Engineer: The target is the YokE-like PH domain-containing protein from Archaea, possibly one domain of it: MTVETVKALIAKLIDFKEQEIRELKELLHTIEITPTEIAESPDANFLAKGEKVYARILRNDKELSIFPVKSLKIRTGDPAITWLKNKIFERASTKHGFQYKFLEKDGLLEAIKIKGSISDEQLEKLLNTCRWALEKASSRK
The binder is a 73-residue minibinder, and it starts as: NPSEEEMKELEKENDEAQDELADLVEKWMDEGDDGEASKEMEAIAKILFDAVMAVADFIESWKARNALLKALQ

In silico complex, binder last:
Amino acid sequence: MTVETVKALIAKLIDFKEQEIRELKELLHTIEITPTEIAESPDANFLAKGEKVYARILRNDKELSIFPVKSLKIRTGDPAITWLKNKIFERASTKHGFQYKFLEKDGLLEAIKIKGSISDEQLEKLLNTCRWALEKASSRK
Amino acid sequence: NPSEEEMKELEKENDEAQDELADLVEKWMDEGDDGEASKEMEAIAKILFDAVMAVADFIESWKARNALLKALQ
Repeated sequence: MTVETVKALIAKLIDFKEQEIRELKELLHTIEITPTEIAESPDANFLAKGEKVYARILRNDKELSIFPVKSLKIRTGDPAITWLKNKIFERASTKHGFQYKFLEKDGLLEAIKIKGSISDEQLEKLLNTCRWALEKASSRK
Repeated sequence: NPSEEEMKELEKENDEAQDELADLVEKWMDEGDDGEASKEMEAIAKILFDAVMAVADFIESWKARNALLKALQ
């Protein structure tokens, strides 16, 4: 099921992107955009992939906080972040009994806070899922 | 160029795939061992995540492009 689902989605995406590329070339003649990119890696307890850092993790006896790198300007409305909040955190918090909060400022994700009981192993996997979503959301232009 | 009907269907399929992905991640998180089974589930979940989000990106981009085209007349 999962492999078949992945293949079907990719095939449809390929077809649509080929069609879109042709039309976007015409649109580009009227609009010009220049992208910018930034990366950091100063401390331990980061959500990172190789040398790319997506968030800083702060923990104390009361809670764990995830702070996305501000220069990445992660939108709370990003599909990866919406999925993370509504499909992963909501389900996991209900099942395991921890509390969570997504803090935003001006539409940008400022922090994810986690409080309560969750095993270290499940927390590690939840943090990996956060890294996936932050990486994806940070690559948008 | 996908039609609005094609995009509505793709969006529905993507939402269903997002639910399947969440189910898989939940199962992966419940896997108590970091053995080969857990690593395989993680790899499959990551592949599905990348695919699901690529389609979600395409849908969002299509909506933005469509809105821009309407504004330009």
Where does the binder sit?

Analyst: Mostly on target helices. Trp83 and Trp132 offer broad aromatic surface, surrounded by basic residues: Lys87, Arg91, Lys95, Lys125 and Lys136. Glu121 adds an acidic spot, while Arg75, Asp78 and Arg140 lie in loops. The binder uses two helices. In helix 1, Asp19, Asp23, Glu26 and Asp30 pair with the basic residues, and Leu21 and Val25 cover Trp83. In helix 2, Phe49 reaches both tryptophans. These structures and effects all come from computer prediction, not measurement, and real binding may differ.

Engineer: The first candidate is M29Q/E31R, so Met29 becomes Gln and Glu31 becomes Arg, both in helix 1. What is the outcome?

Analyst: A large predicted loss, so the baseline stays. Met29 packs against target Gln122 and Leu126. Gln29 instead touches Lys125 and hydrogen-bonds to Thr129, while Arg31 keeps the backbone hydrogen bond to Lys125. Binder Trp28 also loses Trp132. Polar glutamine probably suits Leu126 less well than methionine does, though the two edits are not separated.

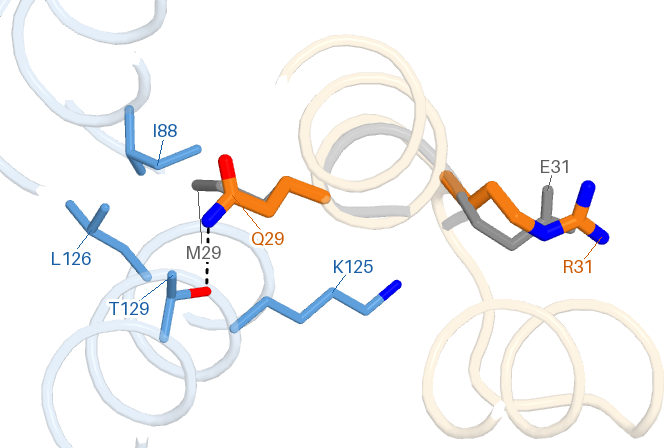
M29Q/E31R, with the old side chains in gray, the new ones in orange and target Ile88, Lys125, Leu126 and Thr129 in blue. Each close-up shows one of several predicted models, with close polar atoms joined by dashes; the text follows the consensus of the predictions, so the two can differ.

Engineer: Next is A22W/E26W, two tryptophans in helix 1. How does it compare with the baseline?

Analyst: It ranks far worse, and neither substitution is kept. Ala22 rests on Lys87 and Arg91, and Glu26 forms a salt bridge with Lys95. The prediction settles on no reliable placement for the variant, so its new contacts can't be read. One likely factor is that E26W removes a negative charge beside a lysine.

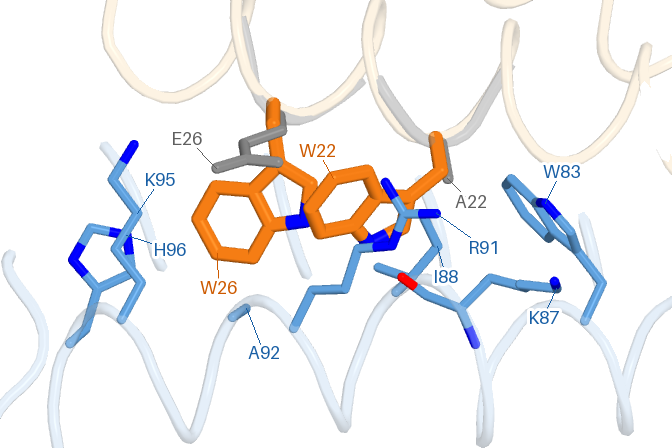
A22W/E26W near target Trp83, Lys87, Ile88, Arg91, Ala92, Lys95 and His96.

Engineer: What about P2W/E20F/M29N, which changes the N-terminal loop and two helix 1 positions?

Analyst: The predicted effect is strongly negative, and the baseline is unchanged. Pro2 and Glu20 have no steady target contact to begin with, whereas Met29 covers Gln122 and Leu126. Again the binding pose is too uncertain to interpret. Replacing methionine with small, polar asparagine plausibly hurts, but three edits arrive together.

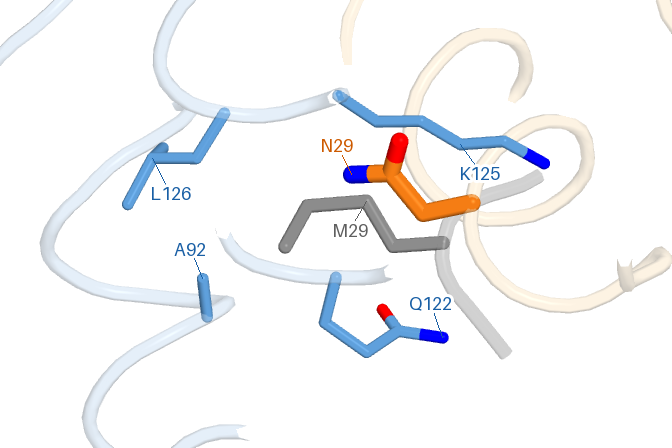
M29N near target Ala92, Gln122, Lys125 and Leu126.

Engineer: The next candidate is D15L/V25E/I44V, with two changes in helix 1 and one in helix 2. What does it do?

Analyst: It is a poorer predicted binder, and the baseline holds. Val25 packs on Trp83 and Ile88. Glu25 keeps Ile88 but exchanges Trp83 for Thr129, to which it also hydrogen-bonds. Asp15 loses its faint contact with Lys87, and residue 44 touches nothing in either form. A charged side chain is probably a weaker match for this largely nonpolar patch.

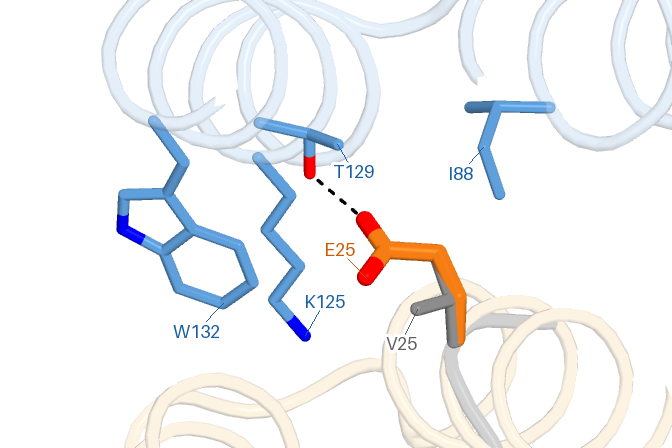
V25E near target Ile88, Lys125, Thr129 and Trp132.

Engineer: Now D15R/E42D: a charge reversal in helix 1 and a shorter acid in helix 2. Which way does it go?

Analyst: Down: this is a predicted loss, and neither edit is carried forward. Asp42 keeps Glu42's hydrogen bond to Asn128. Arg15 has no steady contact, and putting a positive charge near Lys87 is a plausible drawback. The pose also shifts: Glu31 and Ser38 lose their hydrogen bonds to Lys125, while Glu26 gains a salt bridge with Arg91.

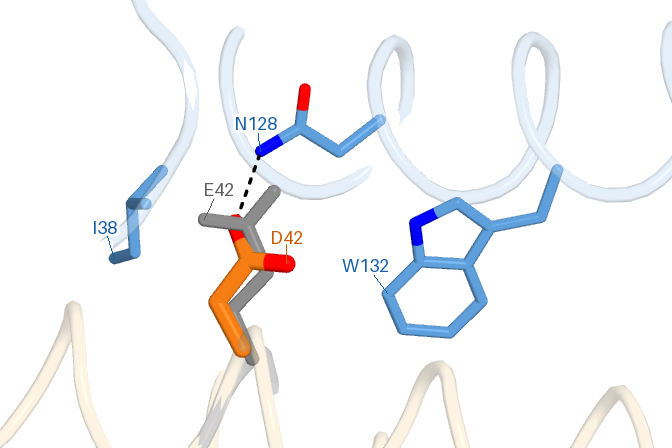
E42D near target Ile38, Asn128 and Trp132.

Engineer: F58Y/E60Q alters two helix 2 positions. Does the ranking move?

Analyst: Hardly at all; the candidate is predicted to be level with the baseline, which stays in place. Phe58 packs on target Glu20, and Tyr58 only grazes it. Gln60 still covers Pro79 but, being neutral, gives up Glu60's salt bridge with Arg75. The lost charge pair has no visible cost here, perhaps because something else offsets it.

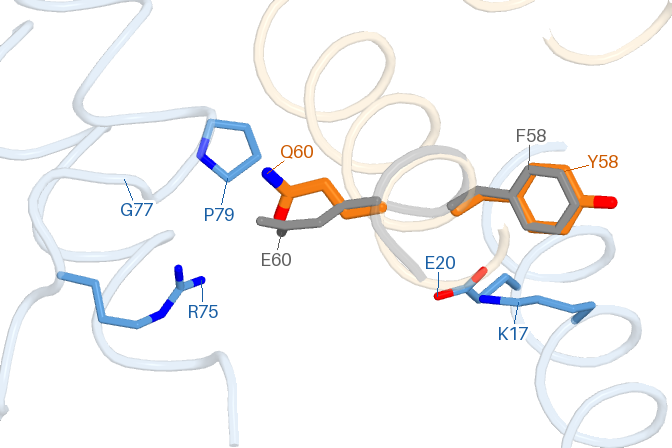
F58Y/E60Q near target Lys17, Glu20, Arg75, Gly77 and Pro79.

Engineer: A22I/L48S puts a larger side chain in helix 1 and a polar one in helix 2. What is the result?

Analyst: It ranks worse, so Ala22 and Leu48 remain. Ile22 still touches Lys87 and Arg91, and residue 48 has no steady contact before or after. The losses are next door: Asp19 drops its salt bridges with Lys87 and Arg91, and Gln18 loses its backbone hydrogen bond to Trp83. The bulk of isoleucine may disturb these neighbors.

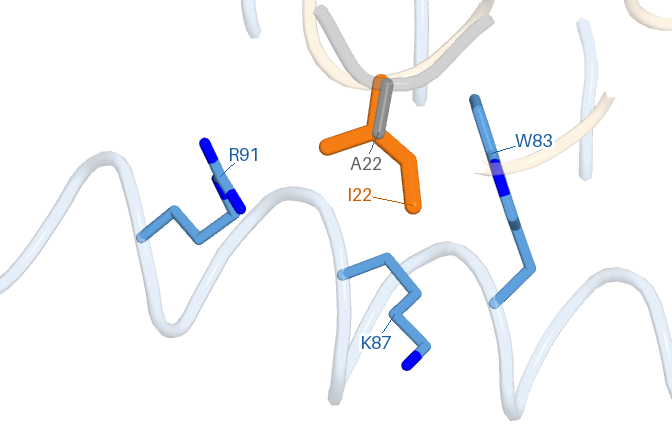
A22I near target Trp83, Lys87 and Arg91.

Engineer: Next comes E31A/S38D/F58Y, spanning both helices. What is predicted?

Analyst: A gain. All three substitutions are kept and form the new baseline. Asp38 replaces Ser38's hydrogen bond to Lys125 with a salt bridge, although it also sits near acidic Glu121. Ala31 gives up the backbone hydrogen bond to Lys125, and Tyr58 moves from Glu20 to Phe16. The opposite charge facing Lys125 is a likely contributor, but no candidate isolates it.

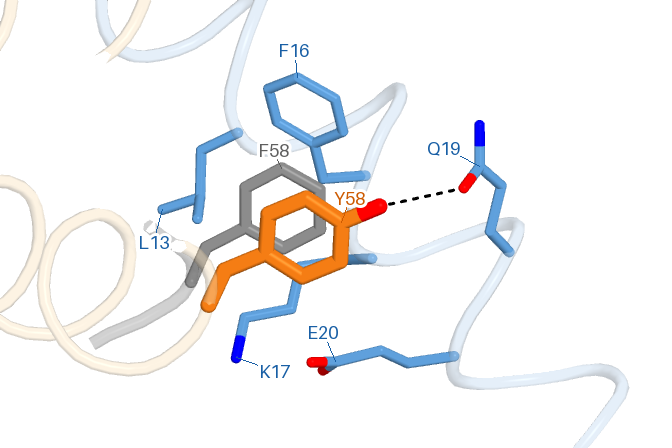
F58Y near target Leu13, Phe16, Lys17, Gln19 and Glu20.

Engineer: On that baseline, Q18E/E60D adds an acid in helix 1 and shortens one in helix 2. How does it fare?

Analyst: The predicted effect is negative, and both edits are dropped. Glu18 still packs on Trp83 but lacks Gln18's backbone hydrogen bond to it. Asp60 loses the salt bridge with Arg75 and makes only slight contact with Pro79. In this shifted pose, the shorter acid may simply not reach as well.

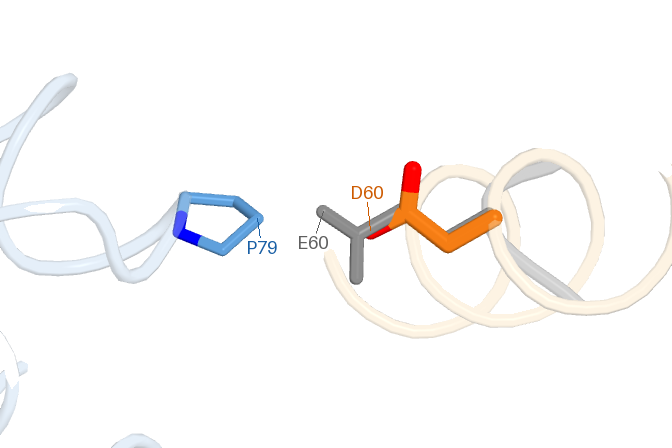
E60D near target Pro79.

Engineer: What does L21F/D33Y do, with one change in helix 1 and one in the loop between the helices?

Analyst: It is predicted to diminish binding strongly, and the baseline stands. Yet the contacts look richer. Phe21 packs on Trp132 as well as Trp83, and Tyr33 replaces an aspartate near like-charged Glu121 with packing and a backbone hydrogen bond there, plus a hydrogen bond to Glu124. The contacts don't explain the drop.

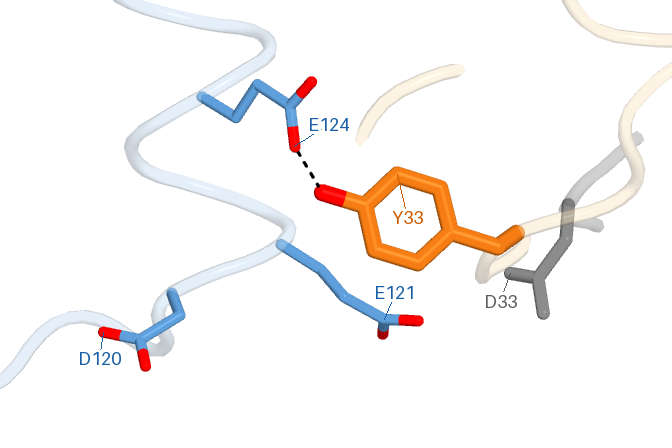
D33Y near target Asp120, Glu121 and Glu124.

Engineer: Then L21F/K46M/Y58S, with one substitution in helix 1 and two in helix 2?

Analyst: Another large predicted loss; none of the three is retained. In the baseline, Leu21 packs on Trp83, Lys46 on Trp132 and Tyr58 on Phe16. The variant has no trustworthy pose, so what replaces those contacts is unknown. Small, polar Ser58 would offer Phe16 less surface, but the blame can't be assigned.

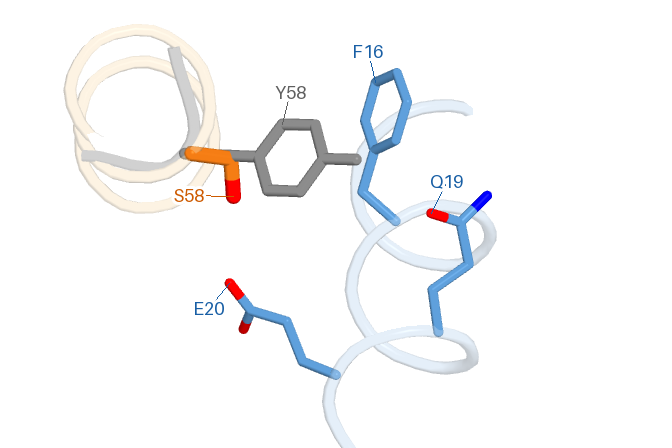
Y58S near target Phe16, Gln19 and Glu20.

Engineer: A54P/E60D brings a proline into helix 2 and tries Asp60 again. What happens?

Analyst: This one ranks better, and both substitutions join the baseline. Ala54 barely meets Leu13 and Lys136, whereas Pro54 packs on Lys136. Asp60 now keeps both the Arg75 salt bridge and the Pro79 contact. The larger side chain at 54 may help by covering more of Lys136. Tyr58 does lose Phe16, and the edits are not tested apart.

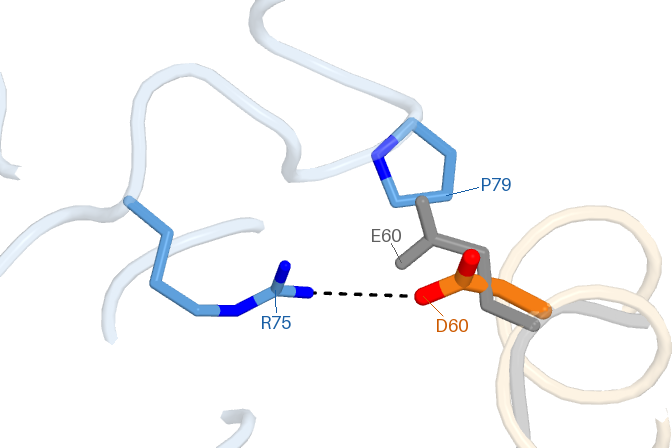
E60D near target Arg75 and Pro79.

Engineer: And D33S/L48R, in the loop and helix 2?

Analyst: It is a better predicted binder, so Ser33 and Arg48 enter the baseline. Asp33 has no steady contact in the previous pose; Ser33 hydrogen-bonds to Glu121 through both backbone and side chain. A neutral polar residue plausibly suits that acid better than another acid. Arg48 touches nothing. Elsewhere, Asp15 gains a salt bridge with Lys87, and Asp60 gains one with Arg140, while Glu26 loses Arg91.

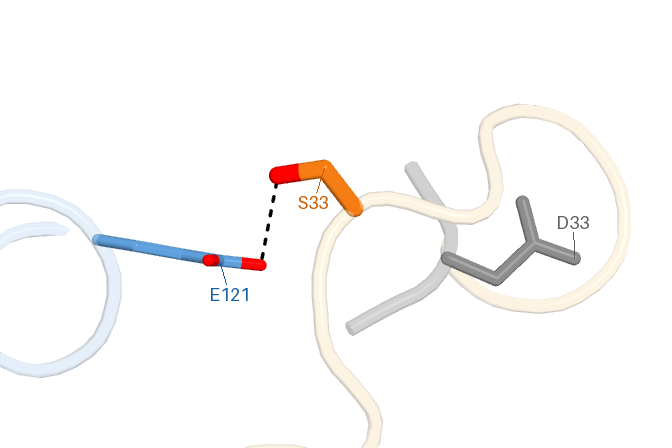
D33S near target Glu121.

Engineer: What does D19Y/A56I do to the new baseline?

Analyst: Its predicted effect is strongly negative, and it is set aside. Asp19 packs on Lys87 and forms salt bridges with Lys87 and Arg91; Tyr19 keeps only the packing. Ile56 covers Pro79, as Ala56 does. Removing a negative charge between two basic residues is a likely cost. Asp15 also loses Lys87, and Pro54 loses Lys136.

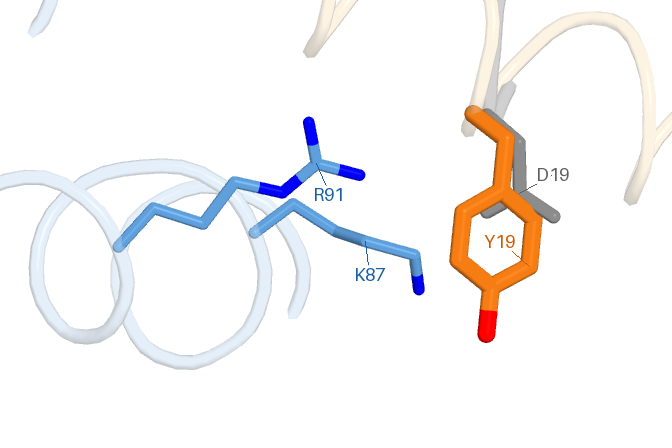
D19Y near target Lys87 and Arg91.

Engineer: L21Q/Y58R makes one helix 1 position polar and one helix 2 position basic. Where does it rank?

Analyst: Far worse than the baseline, which is unchanged. Gln21 still packs on Trp83 and adds a hydrogen bond to it, while residue 58 has no steady contact in either form. Around them, Val25 lets go of Trp83, Met29 of Leu126, and Gln18 of its backbone hydrogen bond. Glutamine is probably too polar for a spot where leucine meets an aromatic ring.

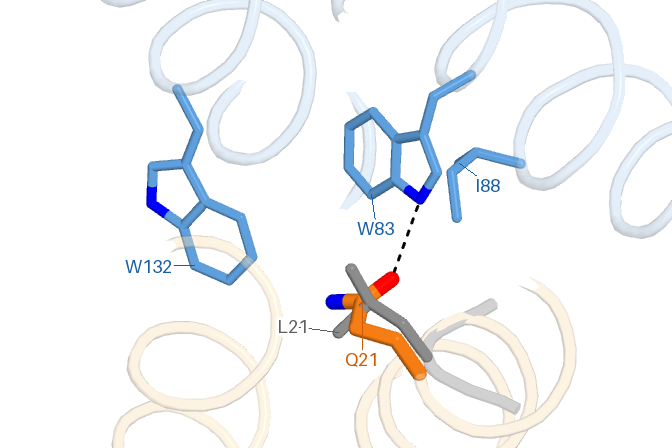
L21Q near target Trp83, Ile88 and Trp132.

Engineer: Last, A22D/E42L: an added acid in helix 1 and an acid removed from helix 2?

Analyst: A large predicted loss, so neither edit is adopted. Asp22 packs on Lys87, as Ala22 does, and hydrogen-bonds to Trp83, but forms no salt bridge. Leu42 gains packing on Trp132. Meanwhile Asp15 and Asp19 both lose their salt bridges with Lys87. The extra acid may upset an arrangement that already supplies enough negative charge.

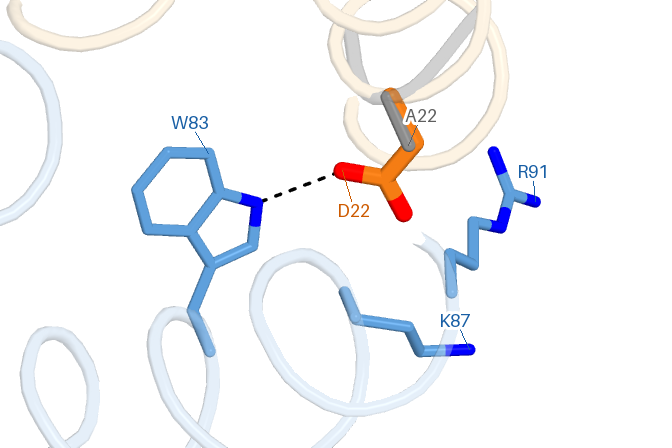
A22D near target Trp83, Lys87 and Arg91.

Engineer: So which design ends up on top?

Analyst: The baseline set by D33S/L48R. It carries E31A, D33S, S38D, L48R, A54P, F58Y and E60D, and is a far better predicted binder than the starting design: NPSEEEMKELEKENDEAQDELADLVEKWMDAGSDGEADKEMEAIAKIRFDAVMPVADYIDSWKARNALLKALQ

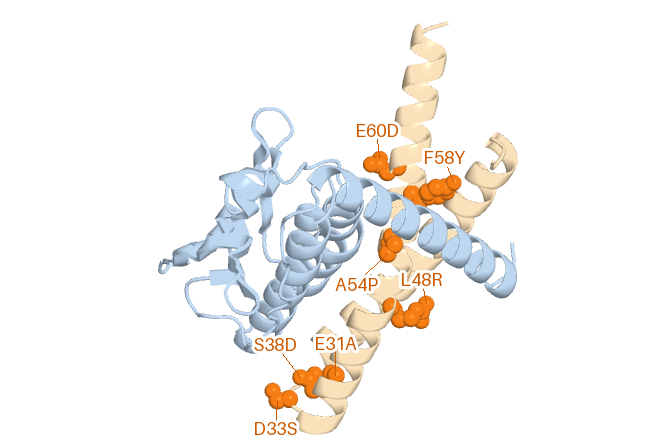
The whole final complex, with the target in pale blue, the binder in pale orange and the side chains that differ from the start as orange spheres.

Engineer: What does this target want from a binder?

Analyst: The predictions favor acids along helix 1 facing Lys87, Arg91 and Lys95. Asp15, Asp19, Asp23, Glu26 and Asp30 fill that role, and every candidate that replaces 15, 19 or 26 ranks worse. They also favor nonpolar side chains at 21, 25 and 29, against Trp83, Ile88 and Leu126. Even Phe21 appears only in losing candidates, so leucine looks safest. Phe49 bridges both tryptophans but is never varied. Position 22 seems to want small, neutral alanine, since Trp, Ile and Asp all accompany losses.

Toward the other end of the site, an acid at 38 suits Lys125, a serine at 33 suits Glu121, and Pro54 covers Lys136. Asp57 and Asp60 answer Arg75, Lys136 and Arg140, although Asp60 accompanies both a loss and a gain, so its value seems to depend on the pose. Proline often disrupts helices, so its success at 54 shouldn't be generalized.

What to avoid is polarity against the tryptophans, lost acids beside the basic residues, and bulk at 22. Because every candidate combines edits, these remain leanings, and extra contacts alone don't guarantee a better prediction.